# Shaping a nanobody interface against an ABM domain protein

The starting design was a 122-residue nanobody (VHH) modelled against a largely helical surface of an ABM domain-containing protein from Bacillota. Every structure and outcome here came from computer prediction, with nothing measured in the laboratory.

Target sequence: MIKIVAKNTIKIEEKETYIKLAKELIEKSRQEAGCISYSLFEDLNDESVLTFIEEWQDQKAIDLHNNSDHFKLLFPLLVNLSVGSFEVNLYKEV

Starting nanobody: EVQLVESGGGLVQPGGSLTLSCAASGFIFTENVMAWYRQAPGKKRELVAGIVTEGSAEYMDSVKGRFTISRDNAKNSVYLQMNSLRAEDTAVYYCARFRVPSPGSSKYDSSWGQGTLVTVSS

In silico complex, binder last:
């Protein structure tokens, strides 16, 4: 099991649109066989920081997700609504 | 030089149909997601629909079931078939492209057309 934490700072005026697109990405990602969980969270101290927290069976599942039509379509659209770079960290359970 | 040239806008009655076209050049078309956006007077630009190279498409709820996005990878062209048009669909429609980033890359690249006006009025 691999956990992904993807932190994004968004343009605050685009937040409603960001969440709508993100919910579509979440819905389609949860239908992938290798997806254990996929959710979006707001930072309690900064409403412009939205973080995807995902769990995948293995790296092969992540590779399939990254090559999926829904990721290829929705990820660039979400990046267009964000400011600056984003931070992605991968974890295994100890 | 990247060029995105929209055409097909015009005046149409409510309930009518229009087809918008976007001719693309200056980039590798099949490495890009293509999308239509629109901007109504006094409003921010909003996504209408997007389509990947393989043909899968997403639509915003306001147009789902009425609009169809398509692409012709051999002609470097993107289309928006707009049916059952409403006054609320009045906007300047923009063609956009977004290069699909590779994993681990933070570099994103986008381009926009100049727009084509669609007016839905009786």
């Amino acid at each position: 099991m691999i956990k992904i934490v993807a932190k994004n700072t968004i343009k605050i005026e685009e937040k409603e649109t960001y969440i709508k697109l993100a919910k579509e990405l979440i819905e389609k990602s949860r239908q992938e066989a290798g997806c254990i969980s996929y959710s979006l969270f707001e930072d309690l101290n900064d409403e412009s920081v939205l973080t995807f927290i995902e769990e995948w069976q293995d790296q092969k599942a992540i590779d399939l997700h990254n090559n999926s039509d829904h990721f290829k379509l929705l990820f660039p659209l979400l990046v267009n609504l964000s400011v600056g770079s984003f931070e992605v960290n991968l974890y295994k359970e100890v | 030089e990247v060029q995105l040239v929209e055409s097909g806008g015009g005046l149409v009655q409510p309930g009518g149909s229009l087809t918008l076209s976007c001719a693309a050049s200056g980039f590798i078309f099949t490495e890009n997601v293509m999308a239509w956006y629109r901007q109504a007077p006094g409003k921010k630009r909003e996504l209408v629909a997007g389509i990947v190279t393989e043909g899968s498409a997403e639509y915003m709820d306001s147009v789902k079931g009425r609009f169809t996005i398509s692409r012709d990878n051999a002609k470097n062209s993107v289309y928006l078939q707009m049916n059952s048009l409403r006054a609320e669909d009045t906007a300047v429609y923009y063609c956009a492209r977004f290069r699909v980033p590779s994993p681990g890359s933070s570099k994103y690249d986008s381009s926009w057309g100049q727009g084509t006006l669609v007016t839905v009025s009786s």

Residues are numbered sequentially along each chain, not by an antibody scheme. The nanobody's V33 in CDR1, L47 in the framework and V52 in CDR2 covered a hydrophobic patch formed by target L21, L73 and L77. CDR2 also met the target's charged E24, K28, D69 and K72, while CDR3 lay along the target from K72 to N80.

Each candidate added substitutions to the baseline, meaning the best design up to that point, and was compared with it.

## CDR1 and CDR2 over target L73

The first candidate combined V33Y and E58Y. V33 had rested on target L73, while E58 touched L73, formed a salt bridge with target K28 and lay against the like-charged E24. The predicted binding outlook was negative. The variant could not be placed reliably, so its contacts were unknown. Two added aromatic rings may have crowded L73, though neither was tested alone. The starting design remained the baseline.

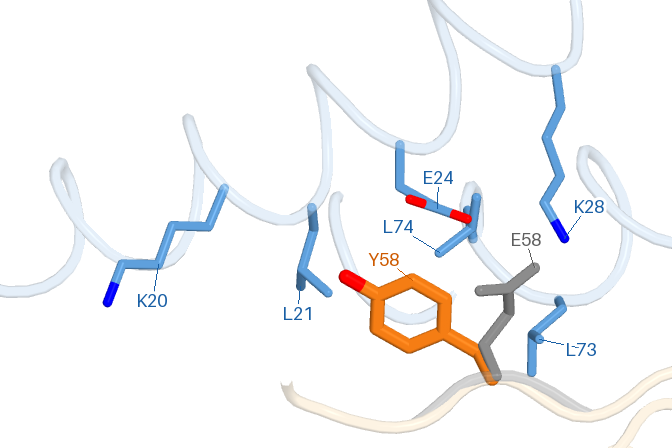
E58Y is overlaid on the earlier pose near target E24, K28 and L73, with the old side chain gray, the new one orange and target residues blue. These views use one predicted model apiece and draw its polar contacts as dashes; some don't hold up in repeat predictions, and the text doesn't count them.

Next examined was G50K, at a CDR2 glycine that only grazed target L73. Predicted binding was greatly diminished, and no dependable pose emerged. Glycine has no side chain, so it may have allowed a close approach that a long, charged lysine prevented. A residue with little contact does not necessarily have room to grow.

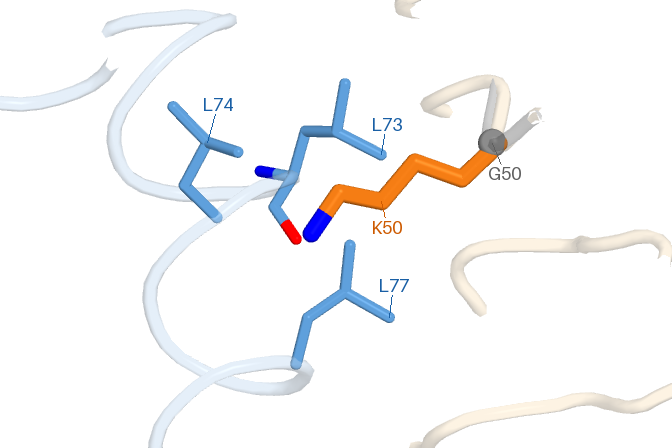
G50K is laid onto the earlier pose beside target L73, L74 and L77.

## CDR3 along target P76 to N80

Y108L replaced a CDR3 tyrosine that had leaned on target V79. This variant was predicted to be a far better binder than the baseline. The leucine contacted target P76 and N80 as well as V79. Elsewhere, binder K44 gained contact with target E14, P101 with target P76, and S106 with target S85. The smaller, branched side chain probably fitted the helix more closely and let other residues settle. Y108L was carried forward.

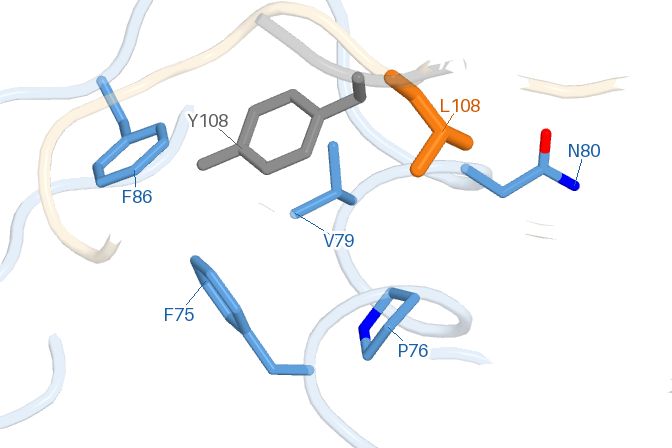
Y108L is shown with target P76, V79 and N80.

F98N and P103S were then introduced together in CDR3. F98 had covered target P76, L77 and N80, and P103 had sat against target N66. The computed outlook for binding was strongly negative. No trustworthy placement was found. Losing a large hydrophobic surface, losing proline's restraint on the loop, or both could have been responsible, and the pair was set aside.

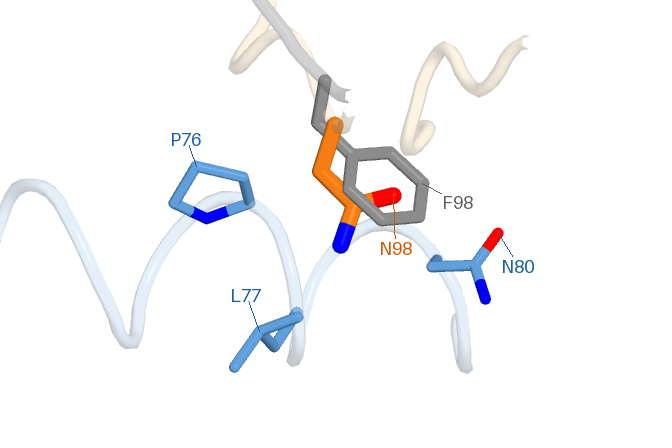
F98N is superimposed on the earlier pose near target P76, L77 and N80.

The next candidate, L108A, shortened the leucine that contacted target P76, V79 and N80. Modelled binding was sharply reduced. Alanine scarcely reached V79, and the hydrogen bond from framework Y37 to target N80 disappeared, as did the packing of K44 against target E14 and S106 against target S85. Leucine's advantage therefore seemed to involve filling space as well as removing tyrosine's bulk. L108 stayed.

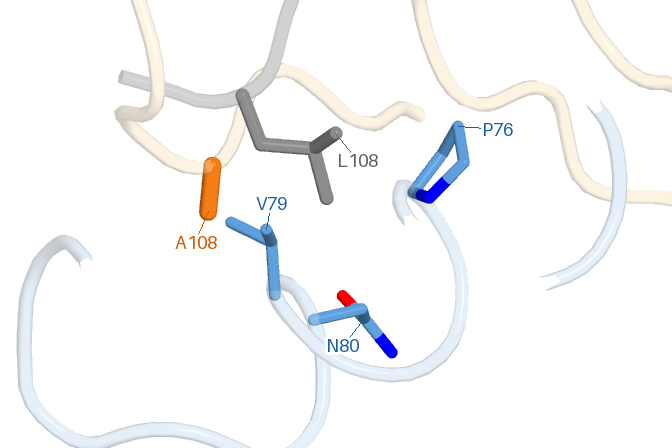
L108A appears beside target P76, V79 and N80.

## The target helix around K72 and the CDR3 loop

V52T was paired with G104Y. V52 had touched target D69, K72 and L73, while G104 in CDR3 just brushed target F86. The variant was expected to bind about as well as the baseline and was not adopted. T52 kept K72 and L73 but lost D69, and Y104 formed a hydrogen bond to target N66. Binder V100 shifted from target K72 to F75, and P101 left target F75 and P76. Both substitutions might have been neutral, or their effects might have cancelled.

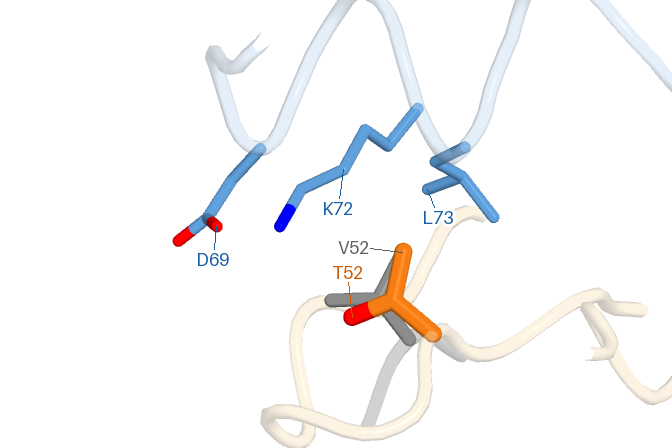
V52T is shown against target D69, K72 and L73.

V33E put an acidic side chain in place of the CDR1 valine on target L73. Its predicted binding outlook was strongly unfavorable. The pose became uncertain, but a plausible cause was the cost of burying a carboxylate against leucine. Together with the earlier candidate containing V33Y, this suggested that a compact, nonpolar residue suited the position.

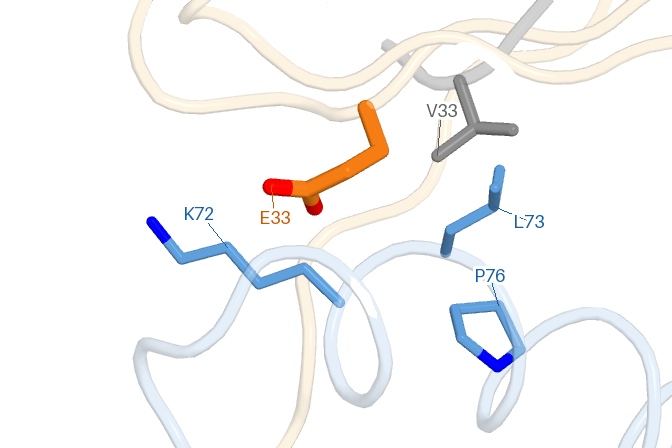
V33E is drawn with target K72, L73 and P76.

P103G and S106R were examined as a pair in CDR3. P103 had contacted target N66, and S106 had lain against the target loop at S85 and F86. Predicted binding was diminished. G103 made no consistent contact, and R106 retained only F86. Binder V100 also lost target K72, and P101 lost target P76. A looser backbone or an awkwardly large arginine could explain the result, and neither substitution was kept.

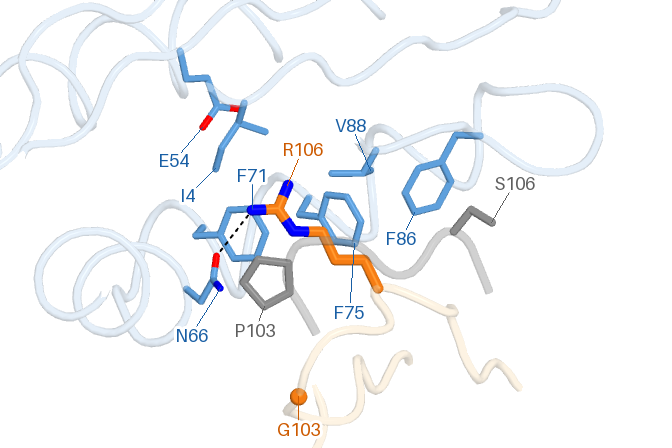
S106R and P103G are shown near target N66, F71 and F86, with the old binder laid onto the new pose.

L108F placed an aromatic ring where leucine met target P76, V79 and N80. The variant was computed to be a far worse binder than the baseline. Phenylalanine touched the same residues, but binder K44 lost its packing and salt bridge with target E14, and P101 lost target P76. The rigid ring may have shifted how the nanobody sat. Leucine, which was retained, had now outperformed tyrosine, alanine and phenylalanine, pointing to shape as well as hydrophobicity.

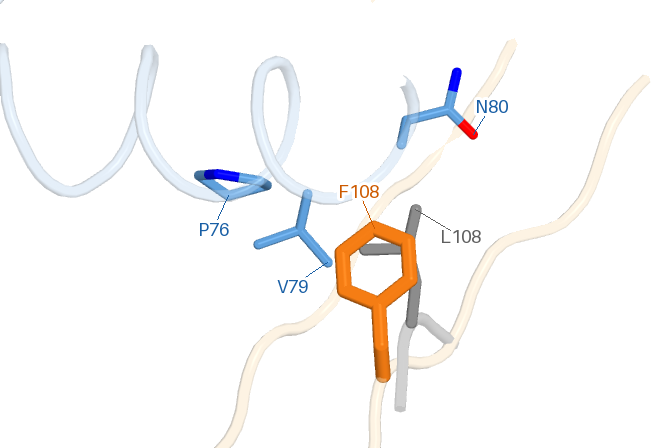
L108F is displayed with target P76, V79 and N80.

I51V in CDR2 came with S105Y in CDR3. Both original residues made only glancing contact, I51 with target L73 and S105 with target F75 and F86. The modelled binding outlook was neutral. V51 still just skimmed L73, and Y105 only skimmed F86. Neither side chain appeared to carry much of the interface, and the baseline was unchanged.

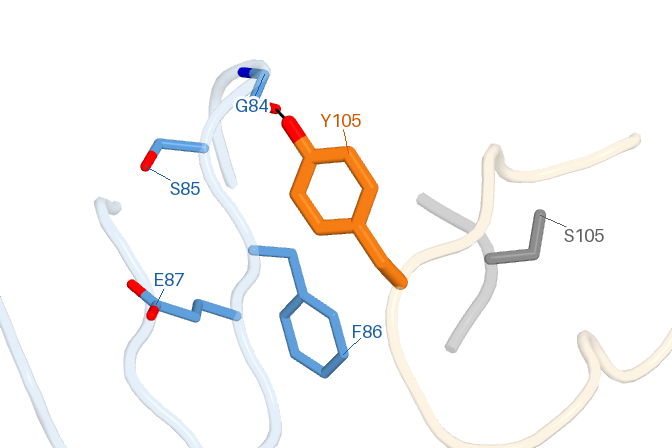
S105Y appears with target G84, S85, F86 and E87.

G104Y was next examined alone, replacing the glycine that lightly touched target F86. Predicted binding was enhanced. The tyrosine formed a hydrogen bond to target N66 and lay against V88 on a target strand, while binder V100 and P101 rearranged as they had in the paired candidate. Tyrosine probably helped by offering both a polar group and a broad packing surface. The comparison also implied that V52T had offset this benefit earlier. G104Y joined Y108L in the baseline.

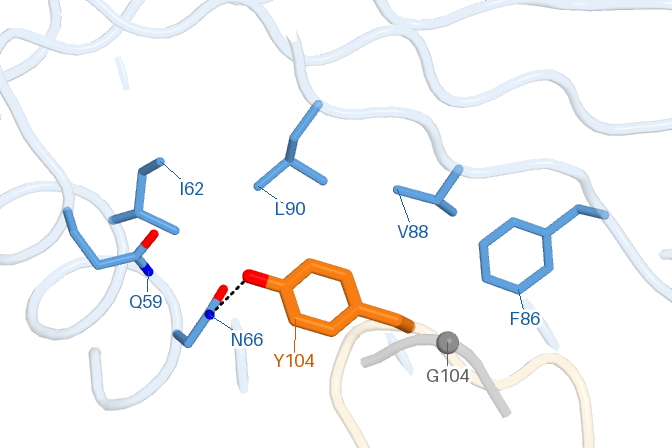
G104Y is shown among target N66, F86, V88 and L90.

S102L enlarged a CDR3 serine in marginal contact with target F75. This variant was predicted to bind less well than the baseline. The leucine found no stable partner. Binder V100 moved from target F75 and P76 to K72, and P103 lost target F71, although F98 gained target P76 and P101 regained F75. The substitution may have disturbed the loop without burying its own hydrophobic surface, and it was dropped.

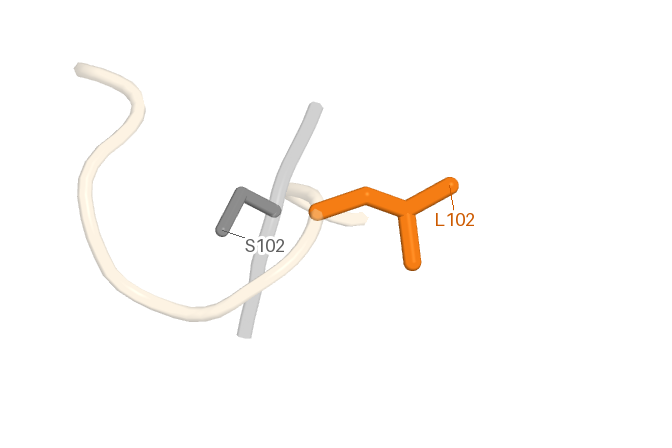
S102L is shown with no target residue near enough to draw.

## CDR2 and CDR3 around the hydrophobic patch and its polar rim

G50R was combined with F98Y. G50 had been in faint contact with target L73, and F98 had pressed against target L77 and N80. The expected binding outlook was strongly negative. The complex could not be modelled with confidence. The result echoed G50K, suggesting again that a long, positive side chain did not fit there, but the effect of the added hydroxyl at position 98 could not be separated.

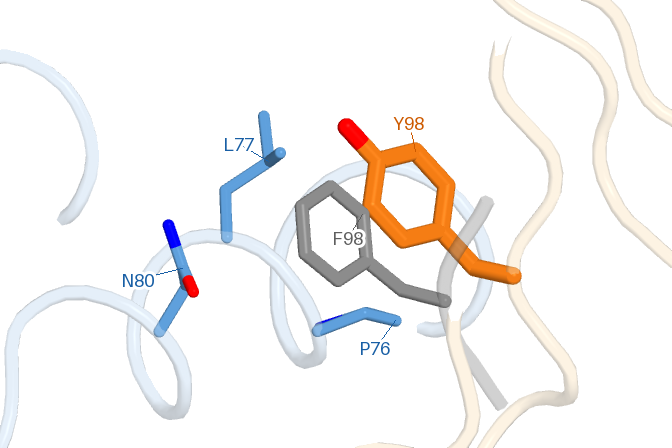
F98Y is overlaid on the earlier pose beside target P76, L77 and N80.

E54N and Y104V were examined together. E54 in CDR2 had formed a salt bridge with target K72 while touching the like-charged D69, and Y104 had engaged target N66 and V88. Computed binding was weakened. N54 formed a hydrogen bond to D69 but gave up the salt bridge, and V104 kept V88 but lost the hydrogen bond to N66. Either loss could have mattered, and the baseline stood.

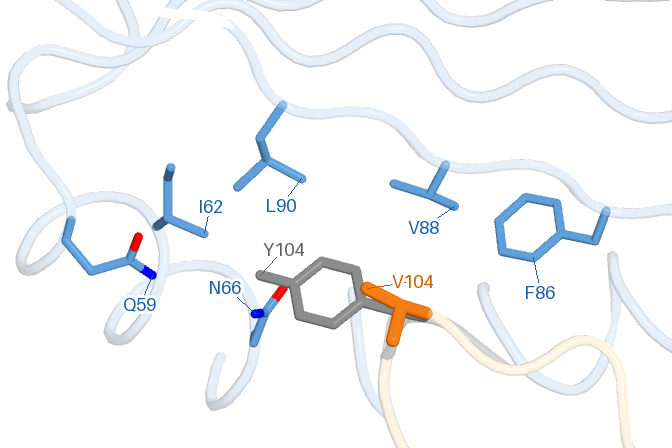
Y104V is drawn among target N66, F86, V88 and L90.

Another candidate joined E58T with S106G. In the baseline, E58 touched target L73, L74 and the similarly charged E24, while S106 touched target G84 and F86. The variant was predicted to be a better binder than the baseline. T58 kept both leucine contacts and formed a hydrogen bond to E24, whereas G106 only brushed target S85 and F86. Binder V33 also reached target L77, and Y104 reached target L90. Exchanging charge repulsion for a hydrogen bond was a plausible reason, though glycine might also have eased the CDR3 backbone. Both substitutions were carried forward.

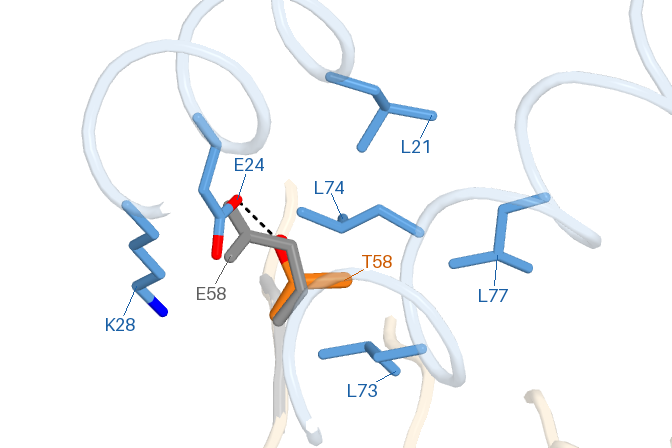
E58T is shown with target E24, K28, L73 and L74.

A57H changed a CDR2 alanine at the fringe of target E24 and L73. The predicted binding outlook was neutral. Histidine made only slight contact with L73. Binder K44 gained target E13 and S56 regained packing against target D69, while binder E54 lost both its salt bridge to target K72 and its like-charge contact with D69. These changes may have balanced out, and alanine was retained.

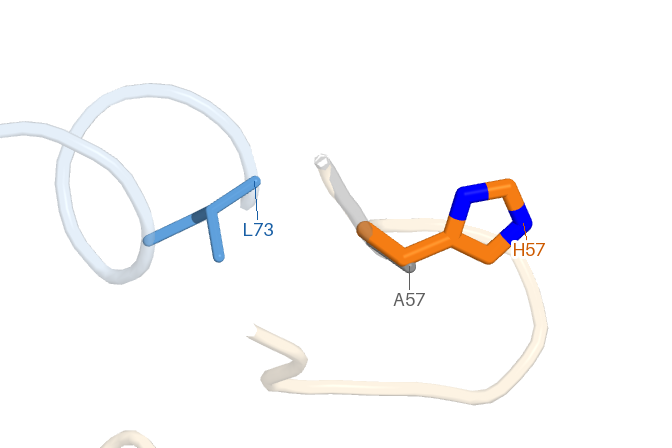
A57H appears beside target L73.

E54S was examined at the CDR2 glutamate that paired with target K72 and lay against target D69. Modelled binding was essentially unaffected. Serine formed a hydrogen bond to D69, and binder K64 came near the like-charged target K20. Removing an attraction and a repulsion together probably made little net difference. This hinted, without proving it, that Y104V had been the costlier partner of E54N. The substitution was not adopted.

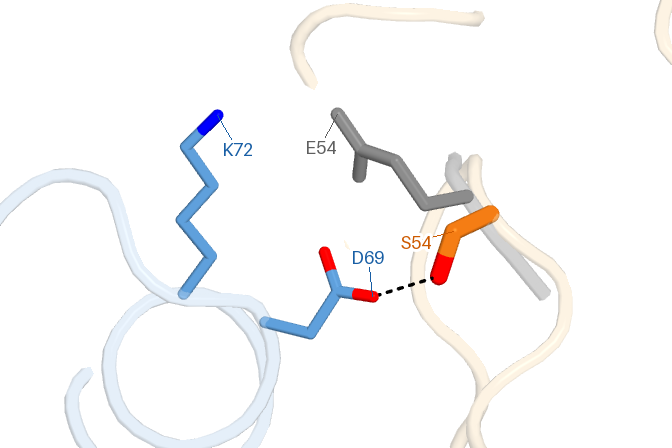
E54S is shown with target D69 and K72.

## The whole interface

The best design overall carried E58T, G104Y, S106G and Y108L. It had a confidently modelled interface and was predicted to bind far better than the start.

Final nanobody: EVQLVESGGGLVQPGGSLTLSCAASGFIFTENVMAWYRQAPGKKRELVAGIVTEGSATYMDSVKGRFTISRDNAKNSVYLQMNSLRAEDTAVYYCARFRVPSPYSGKLDSSWGQGTLVTVSS

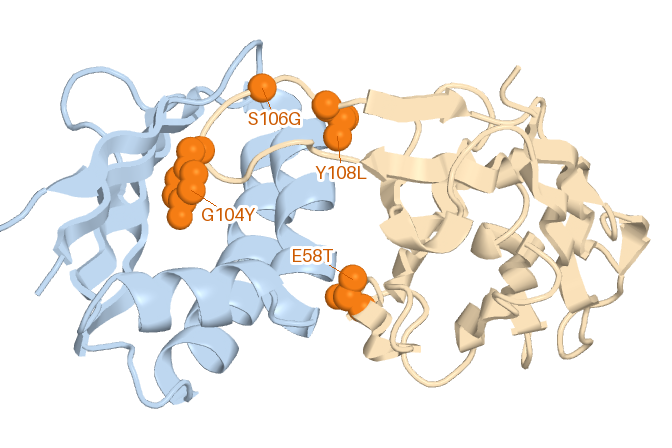
The final complex is shown with the target pale blue, the binder pale orange and side chains that differ from the start as orange spheres.

The predictions favored close hydrophobic coverage of the target's helices. Binder V33, L47, V52 and F98 covered target L21, L73 and L77, and V100 met target F75, P76 and V79. The clearest preference was at binder position 108, where a medium-sized, branched leucine suited target V79 and N80. At position 104, tyrosine was favored, spanning target N66 and the nearby strand, with P103 beside it against target N66 and F71.

Around that core, the predictions favored complementary polar groups. Binder T58, favored together with G106, formed a hydrogen bond to target E24, as S56 did to target D69 and Y37 to target N80. Framework K44 and D61 made salt bridges with target E14 and K20, respectively, although the framework was never varied. Binder position 54 accepted either glutamate or serine.

The predictions argued against long, positive side chains at binder position 50, glutamate at 33, leucine at 102, and alanine or an aromatic ring at 108. Candidates that replaced F98 or P103 also fared worse, but always carried a second substitution, so the case for preserving those residues was less direct.